Student: A phenylalanine followed by two aspartates marks the binding site on our target, an ABM domain-containing protein.

The target sequence is: MIARIWSAIATEKGAEAYRSHFEGSVVPSLRSVPGHRGAYLMERDSEGSVEIEVVTLWESMAAIRAFAGSDVDTAVVEPAARAALTGFDDTVTHFTVAVDTVQ

The starting minibinder, 85 residues long, is: QEEVAEIEFEGFTIPVFQEIEGNLIEFTLEVQDPNGNVLQKFTYQEEVESPTRRVIRRVFRRALRFNFRSVRRNRRRLRRLARRR

How do they meet?

Tutor: Every structure and binding effect we discuss is computed, and none is measured. The binder's fourth strand pairs backbone to backbone with the target around that phenylalanine, F88, while the binder's helix reaches target I9 and nearby glutamates. Each mutant is made from, and compared with, the best design so far, called the parent.

Student: Binder K41, in the fourth strand, shares a backbone hydrogen bond with target D90, and R65, in the helix, forms a salt bridge with target E47. Is K41->Y with R65->W a downgrade?

Tutor: Yes, a predicted downgrade, with no reliable placement on the target. Removing two positive charges beside an acidic surface may be the cause.

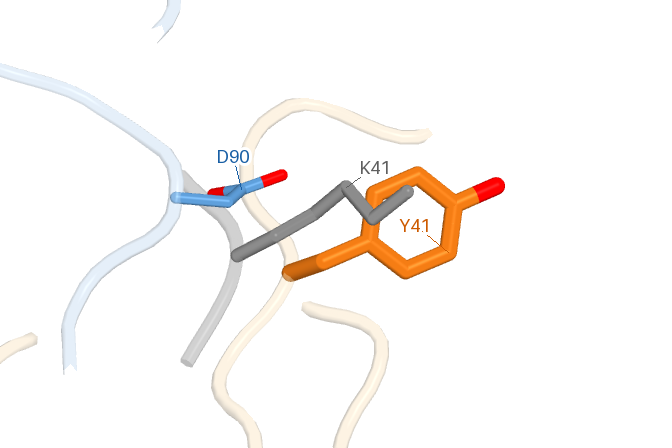
K41->Y near target D90, with the old side chain gray, the new one orange and target residues blue. Dashes in these pictures mark polar contacts in a single prediction; the text counts only contacts that most of the models share.

Student: Take K41->G, R65->V, R69->D and S70->D. In the helix, R69 contacts target S46, E47 and E51, and S70 grazes target D89. Does this mutant bind less or more avidly?

Tutor: Far less avidly, by prediction. No trustworthy complex emerges. Three positive charges go, and the new aspartates probably repel the target's carboxylates.

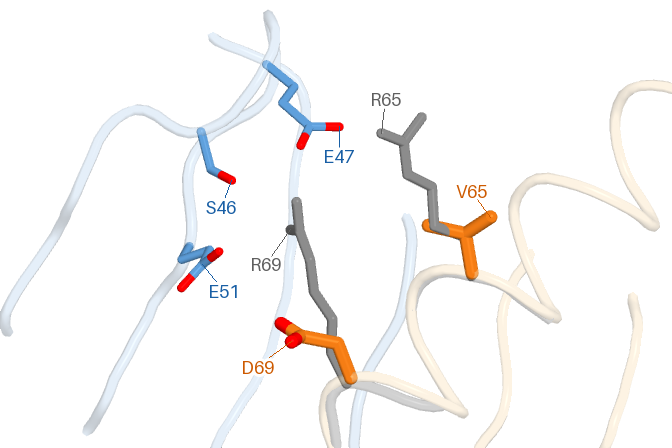
R69->D and R65->V, laid onto the parent's pose, near target S46, E47 and E51.

Student: Would Q1->V, F17->P, Q40->A and Q45->N be a gain or a loss? Q1 and F17 lack steady contacts. In the fourth strand, Q40 brushes target T91, and Q45 hydrogen-bonds to the backbone of target R82, L85 and T86.

Tutor: A predicted loss, and the docking becomes uncertain. Asparagine may fall short of glutamine's partners, or proline may disturb the binder's second strand.

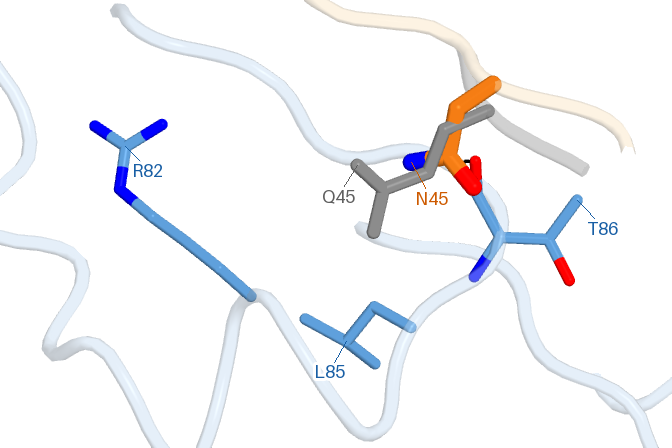
Q45->N beside target R82, L85 and T86.

Student: Should L39->M, K41->R, R69->K and N74->K count as a downgrade? Strand residue L39 has no regular partner, and helix residue N74 just reaches target T93.

Tutor: Yes, a computed downgrade, despite the added positive charge. Without a dependable pose, contacts cannot explain it.

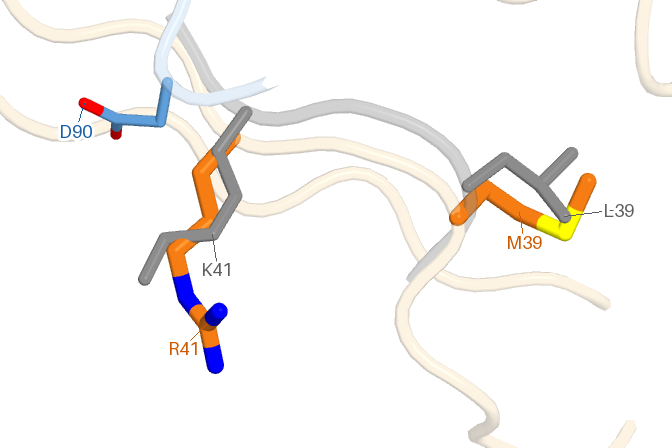
K41->R and L39->M with target D90.

Student: T28, in the third strand, has no steady target contact, and Q40 only skims target T91. With T28->N and Q40->K, is binding less or more avid?

Tutor: Far more avid in the model, so this becomes the parent. K40 forms a salt bridge with target D89 and a hydrogen bond with T91. Binder T43 gains a backbone hydrogen bond to target D90, and binder F66 replaces F42 against target G87 and F88. Since N28 still makes no contact, the lysine is the likelier contributor, though it is not tested alone.

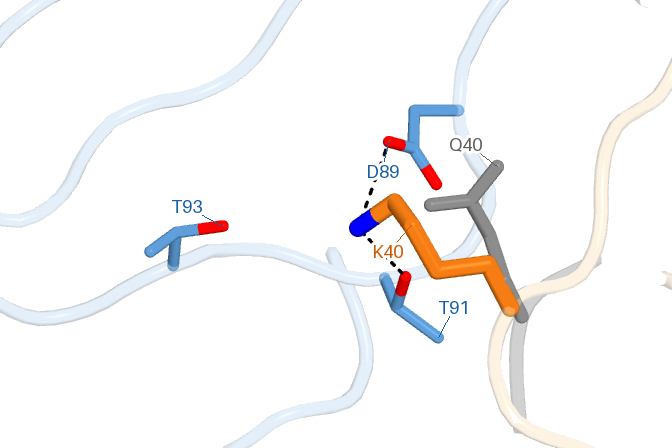
Q40->K with target D89, T91 and T93.

Student: K41 still pairs with target D90, and helix residue R77 rests on target T93. Would K41->Y with R77->F be a gain or a loss?

Tutor: A large predicted loss, leaving no convincing pose. Again aromatics replace two positive charges, which may suit this acidic site poorly.

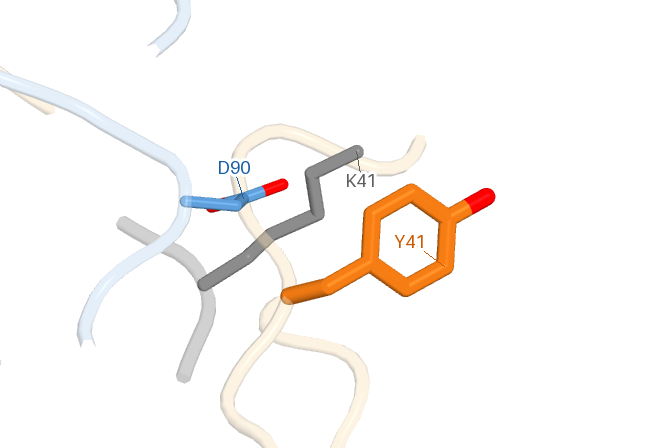
K41->Y next to target D90.

Student: Is K41->R with Q45->N a downgrade? Both old residues hydrogen-bond to the target's backbone.

Tutor: Yes, a steep one in the prediction. Both keep their backbone pairing, but N45 loses the bonds to target R82 and L85, probably because it is one methylene shorter. R41 may contribute too.

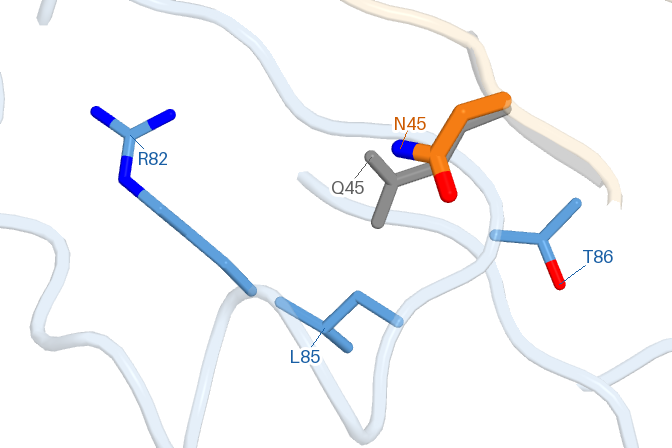
Q45->N with target R82, L85 and T86.

Student: Strand residue F42 lies against target D89, F66 covers target I9, G87 and F88, R69 pairs with target E51, and R77 meets target T93. Do F42->M, F66->D, R69->M and R77->G make binding less or more avid?

Tutor: Far less avid, as modelled. M42 still meets target D89, but D66 hardly reaches I9, and the E51 bridge and T93 packing vanish. A carboxylate probably fits that nonpolar patch badly, although the causes are entangled.

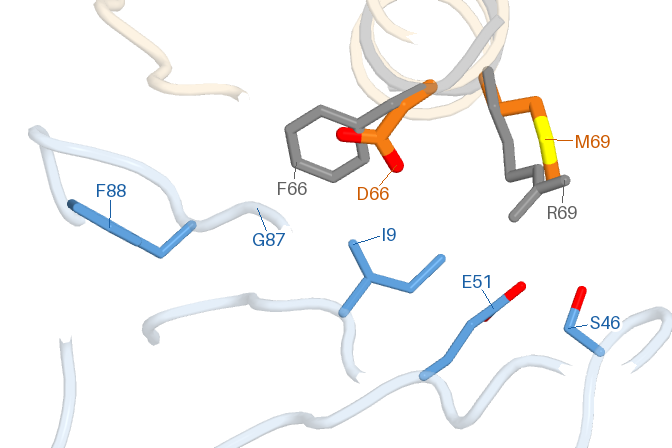
F66->D and R69->M with target I9, E51, G87 and F88.

Student: Would F66->Y, on that same patch, with R73->K be a gain or a loss? Helix residue R73 forms a salt bridge with target E53.

Tutor: Neither, by prediction, so the parent stays. Y66 contacts target I9 and G87, while K73 loses the bridge and sits near the like charge of target R44. Both substitutions could be neutral, or their effects could cancel.

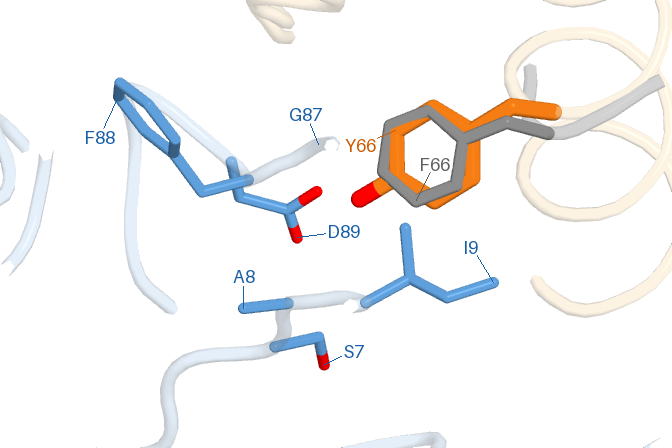
F66->Y among target S7, A8, I9, G87, F88 and D89.

Student: Is F66->L with R69->A a downgrade? Those are the residues on target I9 and E51.

Tutor: Yes, a large computed downgrade. L66 only grazes target I9, A69 has no partner, and binder R73 also loses target E53. The smaller side chains probably leave the helix poorly anchored.

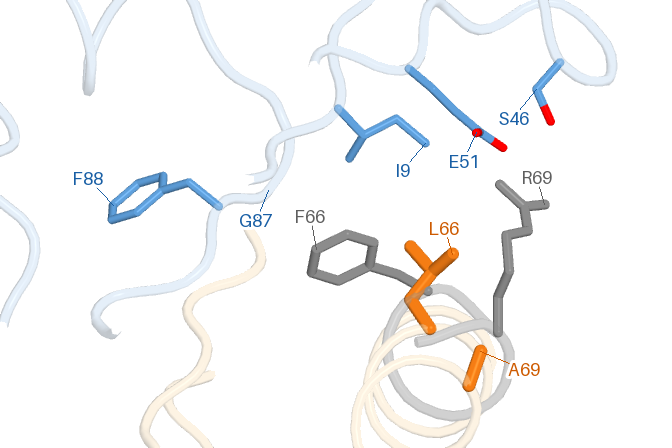
F66->L and R69->A near target I9, E51, G87 and F88.

Student: F42 leans on target D89, next to the patch under F66. Does a mutant with F42->A and F66->Y bind less or more avidly?

Tutor: Far more avidly, the prediction says, and it becomes the parent. A42 makes only light contact. Y66 packs against target A8, I9, G87 and F88, and hydrogen-bonds to the S7 and D89 backbones and the D89 side chain. Binder S70 also bonds to target D89, and binder K41 takes over from K40 in bonding to target T91. Tyrosine makes no such bonds with F42 present, so alanine may give it room to settle.

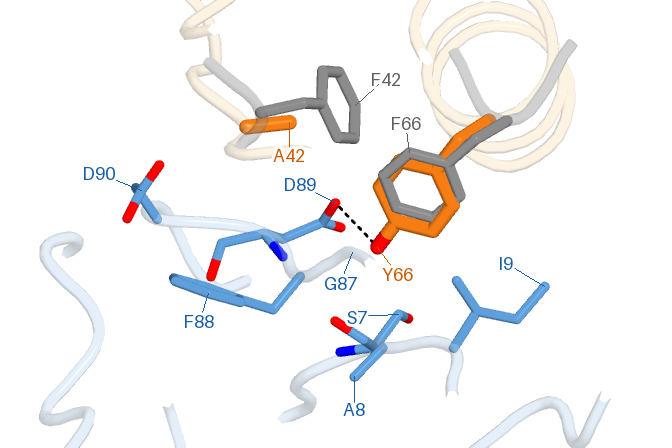
F66->Y and F42->A with target S7, I9, F88 and D89.

Student: Would K41->R with A42->K be a gain or a loss? K41's backbone bonds to target D90 and T91, and A42 skims target F88 through D90.

Tutor: A modelled loss. R41 keeps those bonds and K42 gains a salt bridge with target D89, but binder Y66 loses its bond to target S7 and its packing on A8 and F88. A long side chain at 42 may displace the tyrosine.

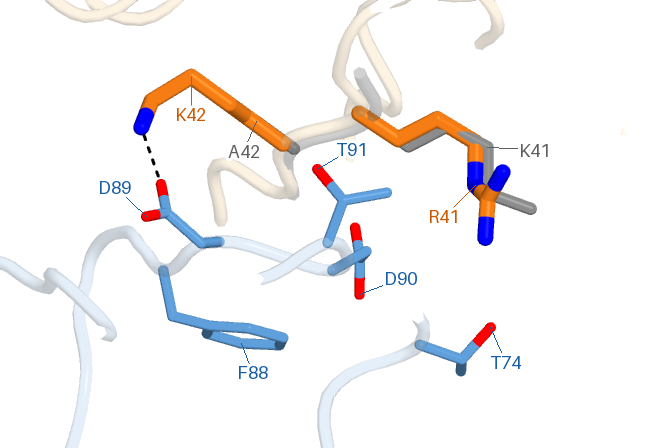
K41->R and A42->K beside target F88, D89, D90 and T91.

Student: The binder's own E47, in the fourth strand, and I56, in the helix, have no lasting target contacts. Is E47->Q with I56->T a downgrade?

Tutor: No, essentially a lateral move in predicted binding, and the parent stays. Neither new residue engages the target, which probably explains it.

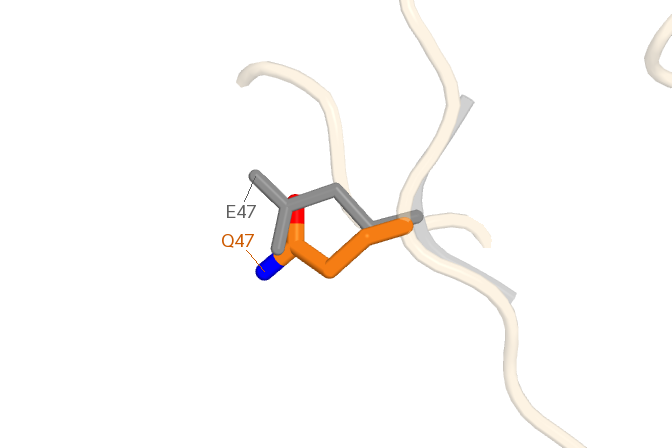
E47->Q on the binder, with no target residue close enough to draw.

Student: What about T13->D, I20->V, K40->G and Y66->F? T13 and I20, in the second strand, lack partners, K40 bridges to target D89, and Y66 bonds to target S7 and D89. Less or more avid?

Tutor: Far less avid, as computed. F66 keeps the packing but has no hydroxyl for hydrogen bonds, and G40 cannot form the bridge. Both losses plausibly matter, in unknown shares.

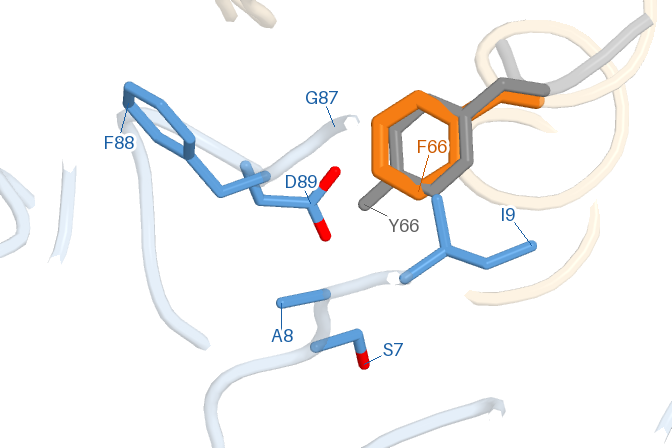
Y66->F with target S7, A8, I9, G87, F88 and D89.

Student: Would K40->R, R69->Y, R73->H and R77->F be a gain or a loss? K40 holds target D89, R69 now only grazes target I9, S46 and E51, R73 bonds to target S7 and E53, and R77 lies on target T93.

Tutor: A large predicted loss. R40 preserves its bridge and Y69 hydrogen-bonds to target E51, but H73 scarcely reaches E53 and F77 leaves T93. Stripping three arginines from the helix is the likely cost.

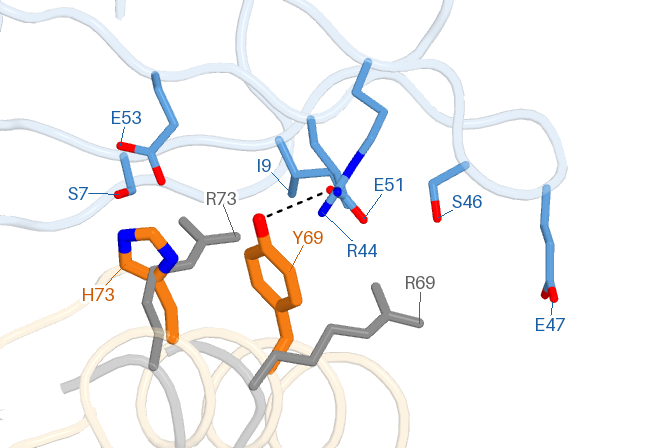
R69->Y and R73->H near target S7, E51 and E53.

Student: Is I7->V, E19->T, I25->V and S70->G together a downgrade? The first three are strand residues without steady target contacts, while S70 hydrogen-bonds to target D89.

Tutor: No, a predicted upgrade, and all four pass into the new parent. None of the new residues contacts the target steadily, and the serine's bond is gone, so the contacts do not explain the gain.

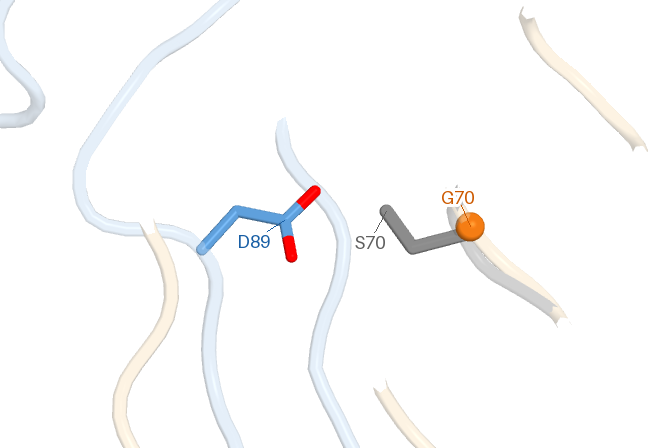
S70->G beside target D89.

Student: K40 and R73 form salt bridges with target D89 and E53, respectively. With K40->E and R73->N, is binding less or more avid?

Tutor: Far less avid in the model. Both bridges disappear, and E40 only brushes target T91 and T93. Its negative charge is probably unwelcome near the target's aspartates.

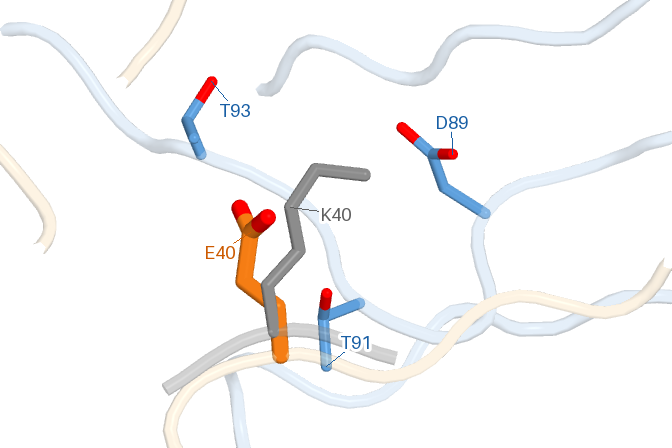
K40->E with target D89, T91 and T93.

Student: Would T43->Y, Y44->T, Q45->H and Y66->M be a gain or a loss? Along the fourth strand, T43 bonds to target F88 and D90, Y44 rests on target T86, and Q45 bonds to target R82, L85 and T86. Y66 spans target S7 and D89.

Tutor: A large computed loss, with no credible placement. Changing three pairing-strand residues along with the helix's tyrosine probably removes too much of the interface.

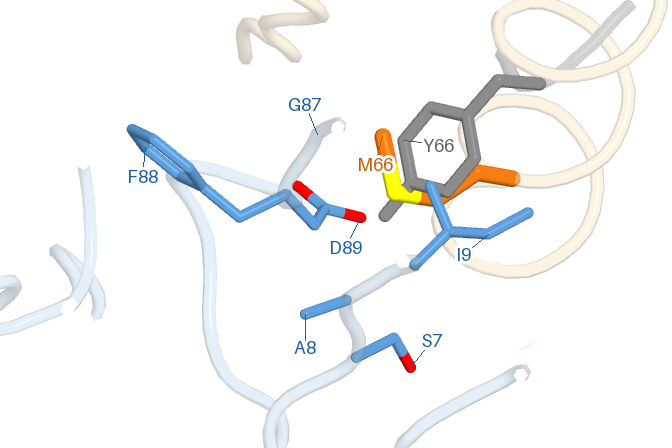
Y66->M among target S7, I9, F88 and D89.

Student: Is A42->K with T43->E a downgrade? A42 lightly touches target F88 through D90, and T43's side chain hydrogen-bonds to D90.

Tutor: Yes, a severe one by prediction, and the pose is unresolved. Glutamate would put a negative charge beside target D90, and lysine may again crowd binder Y66.

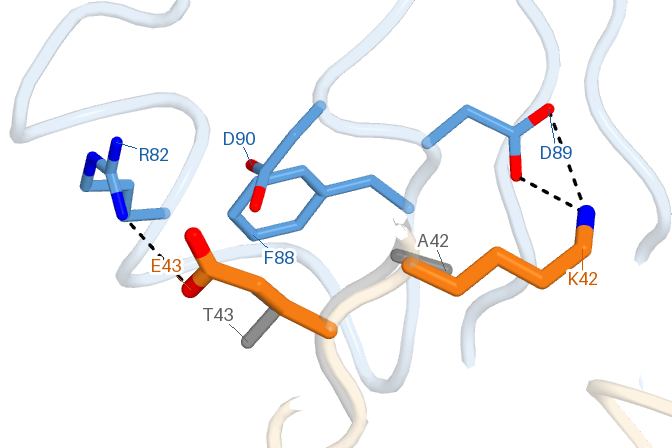
T43->E and A42->K near target R82, F88, D89 and D90.

Student: Which design comes out best overall?

Tutor: The one carrying I7->V, E19->T, I25->V, T28->N, Q40->K, F42->A, F66->Y and S70->G. It is predicted to bind far better than the starting design, with a confidently modelled interface.

Its sequence is: QEEVAEVEFEGFTIPVFQTIEGNLVEFNLEVQDPNGNVLKKATYQEEVESPTRRVIRRVFRRALRYNFRGVRRNRRRLRRLARRR

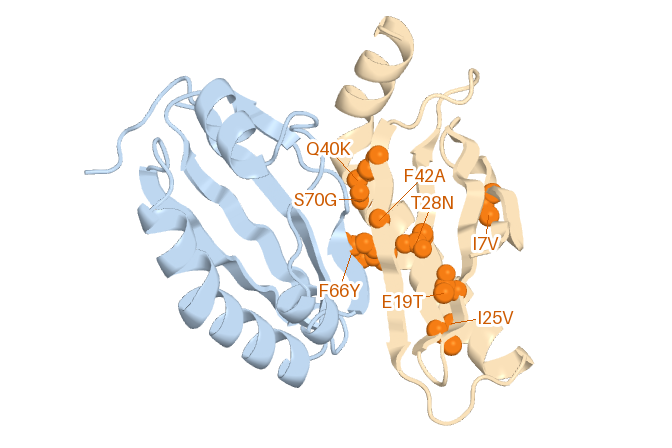
The whole final complex, with the target pale blue, the binder pale orange and side chains that differ from the start as orange spheres.

Student: So what does this target want from a binder?

Tutor: The predictions favor a strand whose positions 41, 43 and 45 pair with the backbone of target D90, F88 and T86. Along it, they favor a positive side chain at 40 for target D89, threonine at 43 for target D90, and glutamine at 45, long enough to reach target R82 and L85. Binder K41 and Y44 add packing on target T91 and T86.

On the helix, they favor tyrosine at 66, accompanied by a small residue at strand position 42, so that the ring covers target A8, I9, G87 and F88 while the hydroxyl bonds to S7 and D89. Arginines at 69, 73 and 77 meet target E51, E53 and T93.

Since the substitutions come in groups, these individual preferences are inferences. Taken together, the predictions argue against acidic side chains facing the target's carboxylates, trading away the helix's arginines, shortening binder Q45, giving up the ring at 66, or crowding it from position 42.